# Fitting a Helical Minibinder to YusO

The site on YusO, a putative bacterial HTH-type transcriptional regulator, posed a problem of mixed chemistry. Its helices presented oily side chains next to charged ones, while its loops offered exposed backbone. A binder had to cover nonpolar surface, compensate the polar groups it took away from water, and fit the space between them.

The starting point was an 87-residue minibinder with three helices. All the structures and binding outcomes here were computed, not measured.

The target sequence was: MRIYLKRKFLDAGLKTSPGQLGVLFILKKDGLCSMSYLSNLLEADNSSITRTVDRLEKSGLAKRVLNEKDRREFHVEITAEGIKETLKAKSVIASANKFIEENISAEKLMIFAEVLDSLNKLLRDEKGKS

The starting binder sequence was: MTEEERRERIRLRGLGFLAAALSDMLTALADGDPVDDAEENFEDVFFFIASNAILELGPDDRKMRKIVRQMRRLARAVRRAAEEARQ

Here is the predicted structure of the unmutated complex.
């Protein structure tokens, strides 16, 4: 997976990684977002969100702004170049979705979800002993 | 296709991406290689899938939240196992 997504993004001329693109789509949908909003929505720590926003800003795809209604923290909004990036990415995402669906059957993924549930129960039991 | 069938397709597709990224971490662990690069990729895929789930399913889809949290927990366990193997 690491090579597949990275190569597809590079071949399409995208400036973002998949994770950076995910945040960019949130900004496109929700508009002006606080750093706290993004962190809570994605269940990510502040340092991870800060790094992602920094990279988007360096690429010119998003920018930090002061919000008069919430002066306690910077807010983030998508730029015109960021919107162009999301449009360019749509066909790559569609191709990636099709690739997964064609190579991993729904039946196998449903079985894996059951295995995942069992593994997580074991991991929680082991953690409780340590 | 029913709405629930559409939502399940989206959940399973997201699980597929996360499973493939986790597989890279498991391969590194099994080979005795550092997991750092595969873990970085897993976190990137996690952000991608978590964001797309919010967009396609809404922020409150409990089944998808469960999948995403369970996969992240498993990836963290693989990282810990790799760290312990080096000590």
């Amino acid at each position: 997976m690491r090579i597949y997504l990275k190569r597809k993004f590079l071949d399409a001329g995208l400036k973002t990684s998949p994770g950076q693109l995910g945040v960019l789509f949130i900004l496109k949908k929700d508009g002006l977002c606080s750093m706290s909003y993004l962190s809570n929505l994605l269940e990510a720590d502040n340092s991870s969100i800060t790094r992602t926003v920094d990279r988007l800003e360096k690429s010119g795809l998003a920018k930090r702004v002061l919000n008069e209604k919430d002066r306690r923290e910077f807010h983030v909004e998508i730029t015109a170049e960021g919107i162009k990036e999301t449009l360019k990415a749509k066909s790559v995402i569609a191709s990636a979705n099709k690739f997964i669906e064609e190579n991993i059957s729904a039946e196998k993924l449903m079985i894996f979800a059951e295995v995942l549930d069992s593994l997580n129960k074991l991991l929680r039991d082991e953690k409780g002993k340590s | 296709m029913t709405e629930e069938e559409r939502r399940e397709r989206i959940r399973l597709r997201g699980l597929g991406f996360l499973a493939a990224a986790l597989s890279d971490m498991l391969t590194a662990l099994a080979d005795g290689d550092p997991v750092d690069d595969a873990e970085e990729n897993f976190e990137d895929v996690f952000f991608f899938i978590a964001s797309n789930a919010i967009l396609e399913l809404g922020p409150d889809d409990r089944k998808m939240r469960k999948i995403v949290r369970q996969m992240r927990r498993l990836a963290r366990a693989v990282r810990r196992a790799a760290e312990e193997a080096r000590q």

Each design was built on, and compared with, the best so far, which we will call the working design.

## The first helix and the target's acidic residues

Engineered into the starting binder, Phe17Leu was predicted to loosen binding greatly. On the first helix, the phenylalanine had lain against target Met1, Leu5, Ala96, Asn97 and Ile100. Leucine reached only Met1 and Ile100. Being hydrophobic was apparently insufficient where a broad ring had spanned separate stretches of the target, and Phe17 stayed.

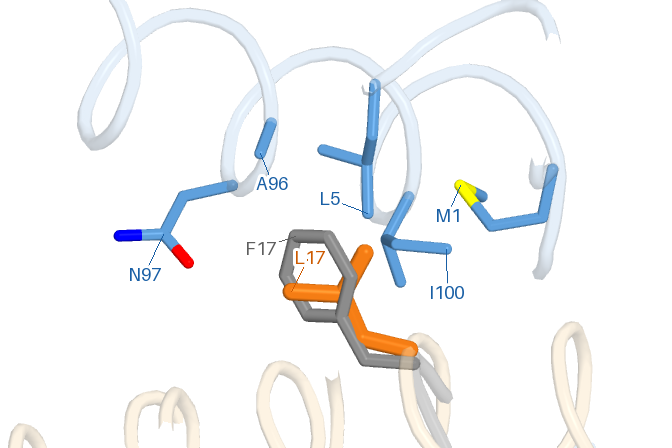
Phe17Leu near target Met1, Leu5, Ala96, Asn97 and Ile100, with the old side chain gray, the new one orange and target residues blue. In every panel, a dashed line is a polar contact in that particular model; the description keeps to bonds found in a majority of the models.

Given Arg65Asn, on its third helix, the binder was expected to bind about as well as before. Arginine's salt bridge to target Glu43 disappeared, and asparagine found no lasting partner. That ion pair seemed dispensable, but the substitution offered no advantage and was left behind.

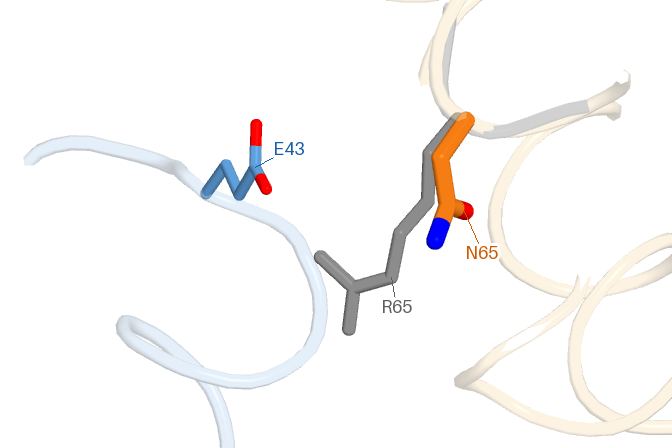
Arg65Asn beside target Glu43.

Arg13Met with Ile54Leu strongly disfavored complex formation in the prediction. Binder Arg13 had hydrogen-bonded to target Asn97 and paired with Glu101, whereas methionine merely rested against Ile100 and Glu101. On the second helix, Ile54 had fitted against target Ile26 and Leu41, but leucine only grazed Leu41. Either the missing polar bonds or the altered branching could have been responsible, and neither substitution was kept.

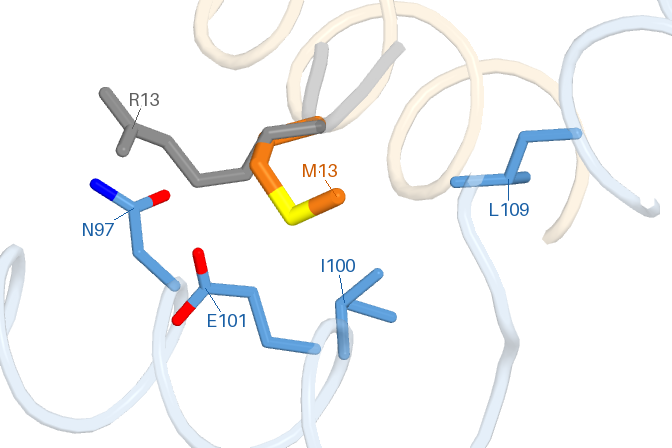
Arg13Met among target Asn97, Ile100, Glu101 and Leu109.

With Leu12Trp, Ala21Met and Asp44Trp, binding was expected to fall far below that of the working design. No reliable arrangement of the complex emerged, leaving us only the old contacts. Binder Leu12 had nestled against target Ala106, Leu109 and Met110, while binder Ala21 had no regular partner. Binder Asp44 had hydrogen-bonded to target Ser17 and the Gly19 backbone. Added bulk or the lost carboxylate might have explained the result, and the design was dropped.

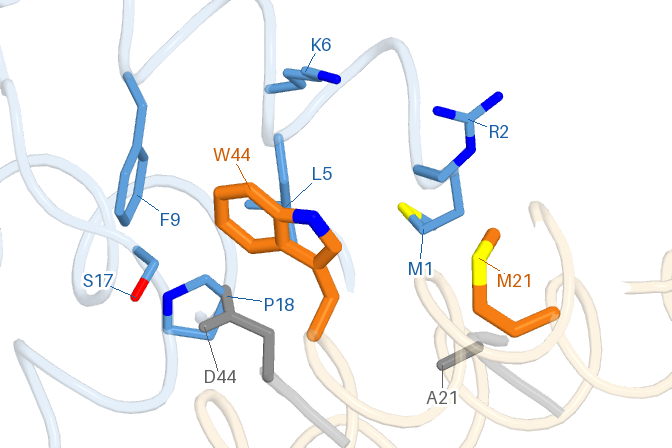
Asp44Trp and Ala21Met with target Met1, Leu5, Phe9, Ser17 and Pro18.

The modelled interaction suffered with Ala50Leu, Ser51Gln and Lys66Arg. Binder Leu50 made fuller contact with target Leu42 and reached Glu43, and binder Arg66 preserved the salt bridge to target Asp117. Glutamine at position 51 still met target Gly22 and Ile26, but lacked serine's hydrogen bond to the Gly22 backbone. Crowding along the second helix was a plausible cause, though no substitution was isolated. None was retained.

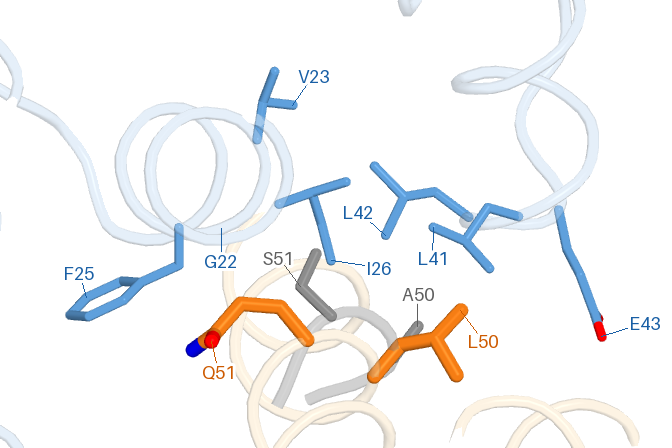
Ser51Gln and Ala50Leu near target Gly22, Ile26, Leu42 and Glu43.

Introduced into the working design, Arg9His roughly preserved predicted binding. On the first helix, arginine's salt bridge to target Glu101 gave way to a hydrogen bond and close contact with the same residue. Histidine seemed an adequate polar partner, but Arg9 remained.

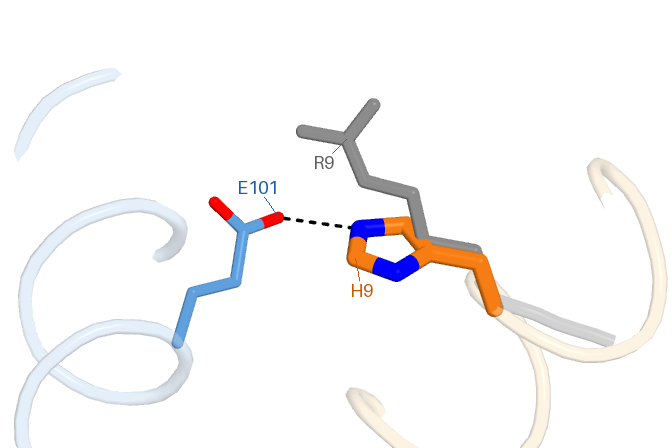
Arg9His beside target Glu101.

When the binder was given Arg69Lys, its computed binding hardly differed. Arginine had formed a salt bridge from the third helix to target Glu43, which the shorter lysine scarcely reached. Binder Arg65 also paired with that glutamate, so perhaps either arginine could cover for the other. The working design stood.

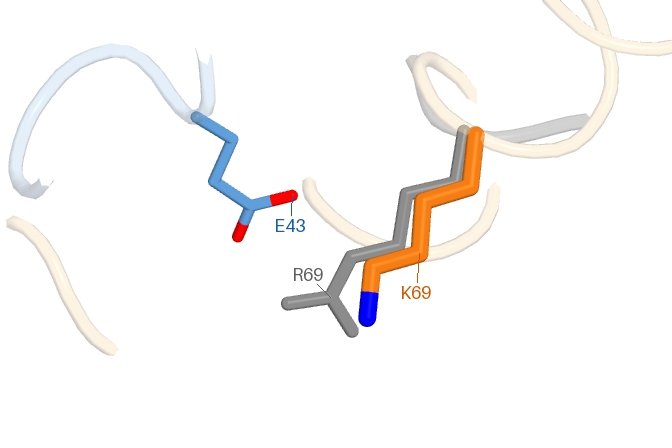
Arg69Lys beside target Glu43.

## The second helix and the contacts on either side

Phe47Thr was predicted to favor complex formation. The ring on the binder's second helix had touched target Gly19, Ala44 and Ser48, while threonine kept only Gly19. Elsewhere, binder Leu74 gained contact with target Leu119. The contacts did not readily explain the improvement, although a small polar side chain may have suited this patch of small residues better than a bulky ring. This became the working design.

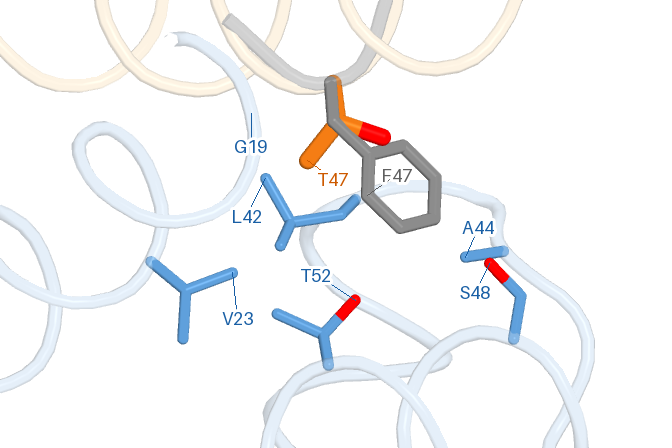
Phe47Thr near target Gly19, Val23, Ala44 and Ser48.

Once Thr47Phe and Ser51Ala were made together, binding was expected to decrease. The restored ring met target Gly19, Ala44, Ser48 and Ile49. Alanine stayed against target Gly22 and Ile26 but had no hydroxyl for the backbone hydrogen bond. The decline agreed with the preference for threonine just seen, though alanine's share could not be separated. The binder kept Thr47 and Ser51.

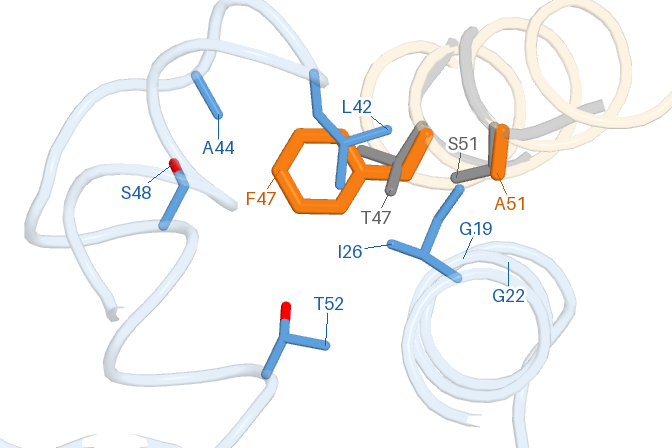
Thr47Phe and Ser51Ala with target Gly19, Gly22, Ile26, Ala44 and Ser48.

The predicted interaction suffered badly with Arg13Ser and Arg72Ser. Binder Ser13 still hydrogen-bonded to target Asn97 and touched Ile100, but the salt bridge to Glu101 was gone. On the third helix, Ser72 lost arginine's hydrogen bond to the backbone of target Glu43. Binder Leu15 and Phe17 also lost some packing. Arginine's reach or charge probably mattered at one or both positions, and both arginines stayed.

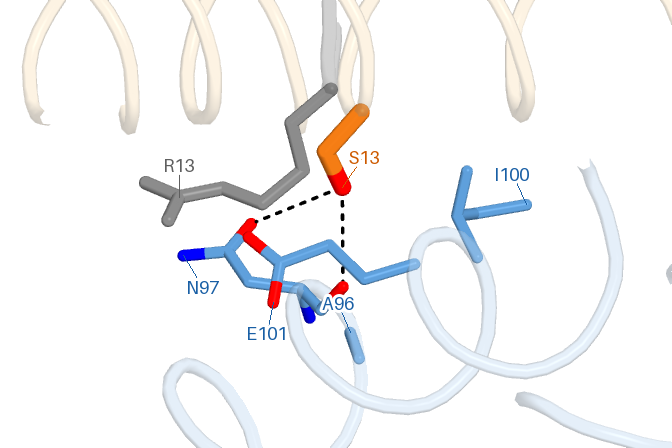
Arg13Ser among target Ala96, Asn97, Ile100 and Glu101.

Built into the working design, Phe48Trp left modelled binding about level. Both rings reached target Pro18 from the second helix, but tryptophan traded contact with target Ile93 for Leu5. The position apparently accepted either aromatic side chain, and phenylalanine was retained.

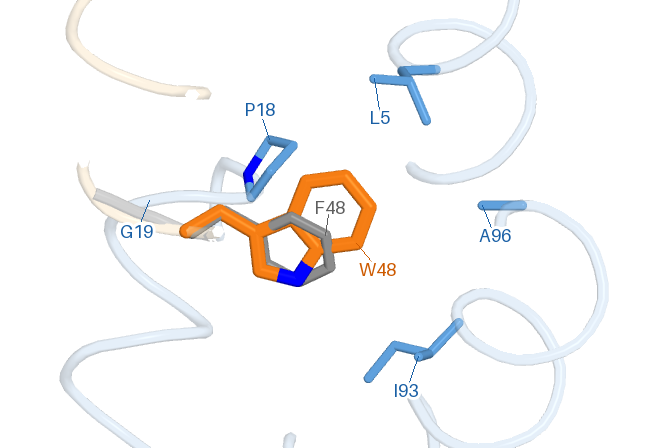
Phe48Trp near target Leu5, Pro18 and Ile93.

Given Gln70Ile, the binder was expected to hold the target much as before. Isoleucine maintained the third helix's contact here with target Leu116 and Asn120, while giving up glutamine's hydrogen bond to Asp117. That bond may have been worth little in competition with water. The substitution was not carried forward.

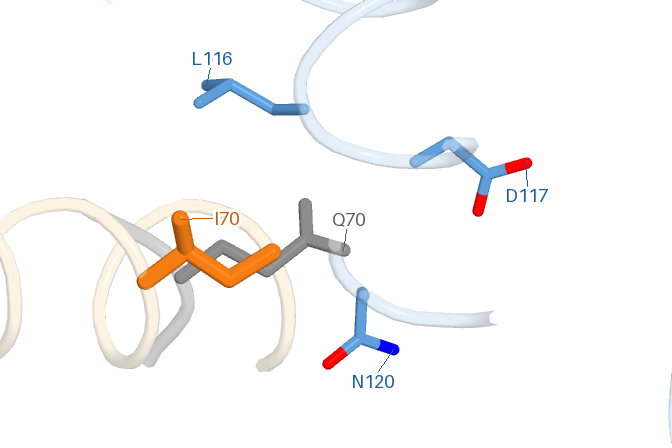
Gln70Ile beside target Leu116, Asp117 and Asn120.

Arg13Lys with Ser51Val was computed to disfavor the complex heavily. The binder could not be placed with confidence, so its new contacts were unknown. Lysine kept the charge but lacked the guanidinium group that had engaged target Asn97 and Glu101. Valine put a branched, nonpolar group where serine had bonded to the target's Gly22 backbone. Either could have done the damage, and both were discarded.

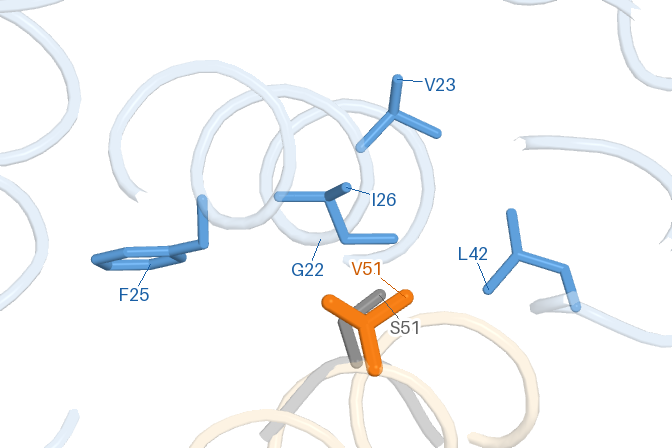
Ser51Val near target Gly22, Val23, Phe25 and Ile26.

With Thr27Glu, Ser51Ala and Val68Leu, binding was expected to increase over the working design. Binder positions 27 and 68 had no persistent target partner before or after, and Ala51 sat against target Gly22 and Ile26 without serine's hydrogen bond. Elsewhere, binder Phe46 and Arg69 gained packing against target Glu43, and binder Arg65 bonded to the target's Leu41 backbone, while binder Leu55 and Leu74 lost contacts. A small shift in seating may have helped, but no single substitution could be credited. All three entered the working design.

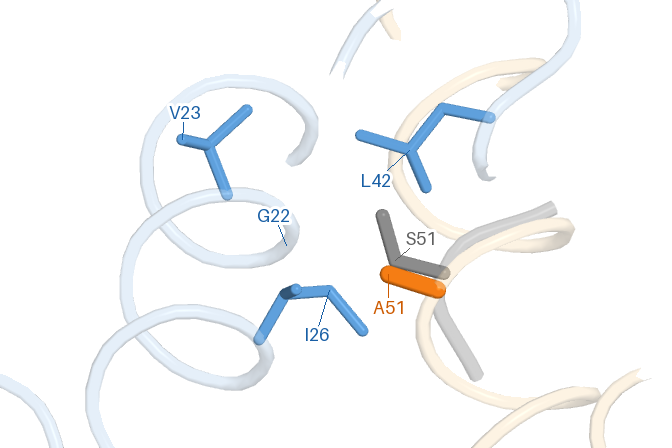
Ser51Ala near target Gly22, Val23, Ile26 and Leu42.

## The target's terminal segments and the Glu43 loop

The modelled interaction benefited from Ala20Met with Asn52Gln. On the first helix, alanine had only brushed target Met1, whereas methionine reached Tyr4, Phe99 and Ile100. Binder position 52 remained marginal, skimming target Phe25 and now Ile93. Binder Phe17, Asn41 and Val45 also gained contacts near the target's amino terminus. A flexible, nonpolar chain filling a hydrophobic space was an attractive explanation, although methionine was never tested alone. Both substitutions were carried forward.

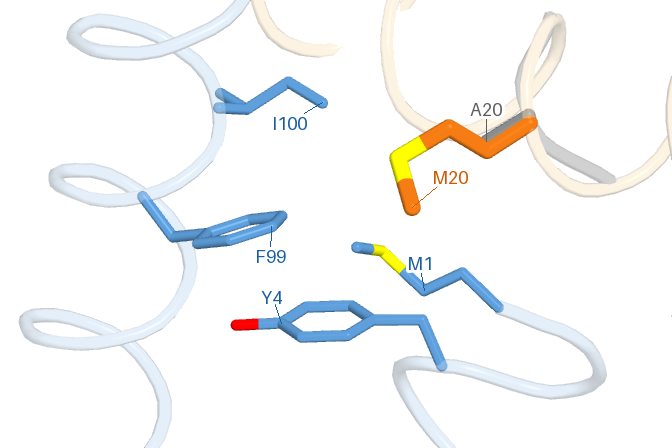
Ala20Met among target Met1, Tyr4, Phe99 and Ile100.

Engineered into this working design, Leu12Asp, Phe48Trp and Gln70Ile sharply loosened predicted binding. Binder Asp12 kept target Leu109 but lost Ala106 and Met110. Tryptophan lost target Phe9 and Ile93, and isoleucine again gave up the bond to target Asp117. Those latter substitutions had each been tolerated in an earlier background, so suspicion fell on placing a carboxylate against an oily patch, though a combined effect remained possible. The design was set aside.

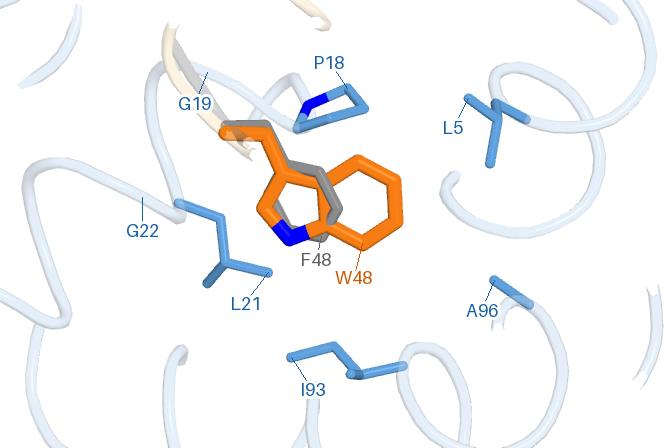
Phe48Trp with target Leu5, Pro18, Leu21 and Ile93.

When given Ala19Tyr and Phe46Lys, the binder was predicted to bind about equally well. Tyrosine on the first helix met target Phe112, just as alanine had. On the second helix, lysine replaced the ring's packing against target Glu43 with a hydrogen bond to its backbone. Together, the extra bulk and exchanged contact apparently offered no net gain, and neither was adopted.

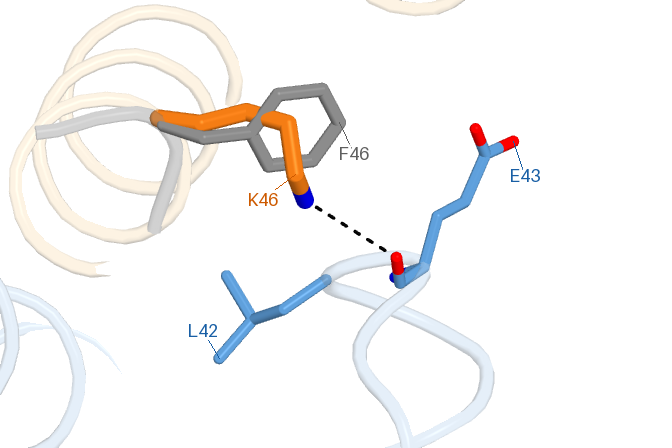
Phe46Lys beside target Leu42 and Glu43.

## The whole interface

The best design overall carried Ala20Met, Thr27Glu, Phe47Thr, Ser51Ala, Asn52Gln and Val68Leu. It was predicted to bind far better than the start, with a confidently modelled interface in which binder Glu27 now formed a salt bridge with target Arg2.

Its sequence was: MTEEERRERIRLRGLGFLAMALSDMLEALADGDPVDDAEENFEDVFTFIAAQAILELGPDDRKMRKILRQMRRLARAVRRAAEEARQ

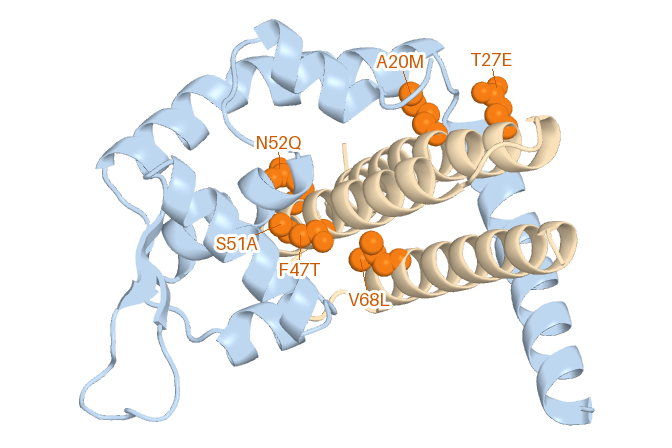
The whole final complex, with the target pale blue, the binder pale orange and side chains that differ from the start as orange spheres.

So what did this target want? On the binder's first helix, the predictions favored an aromatic ring at 17, spanning target Leu5 and Ile100. With less direct evidence, they favored leucine at 12, methionine at 20 for the patch around target Phe99, and arginine at 13 for target Asn97 and Glu101.

On the second helix, they preferred threonine to phenylalanine at 47 and accepted phenylalanine or tryptophan at 48. The best design also had Asp44 for hydrogen bonding, a small residue at 51 facing target Gly22, and Ile54 for nonpolar packing. On the third helix it retained Arg72 to reach the target's backbone, while binder positions 65, 69 and 70 each tolerated losing a polar contact.

The clearest thing to avoid was shrinking binder Phe17 to leucine. From combined substitutions, the predictions also cautioned against replacing Arg13, putting a negative charge at 12, or adding bulk at 44 or 51.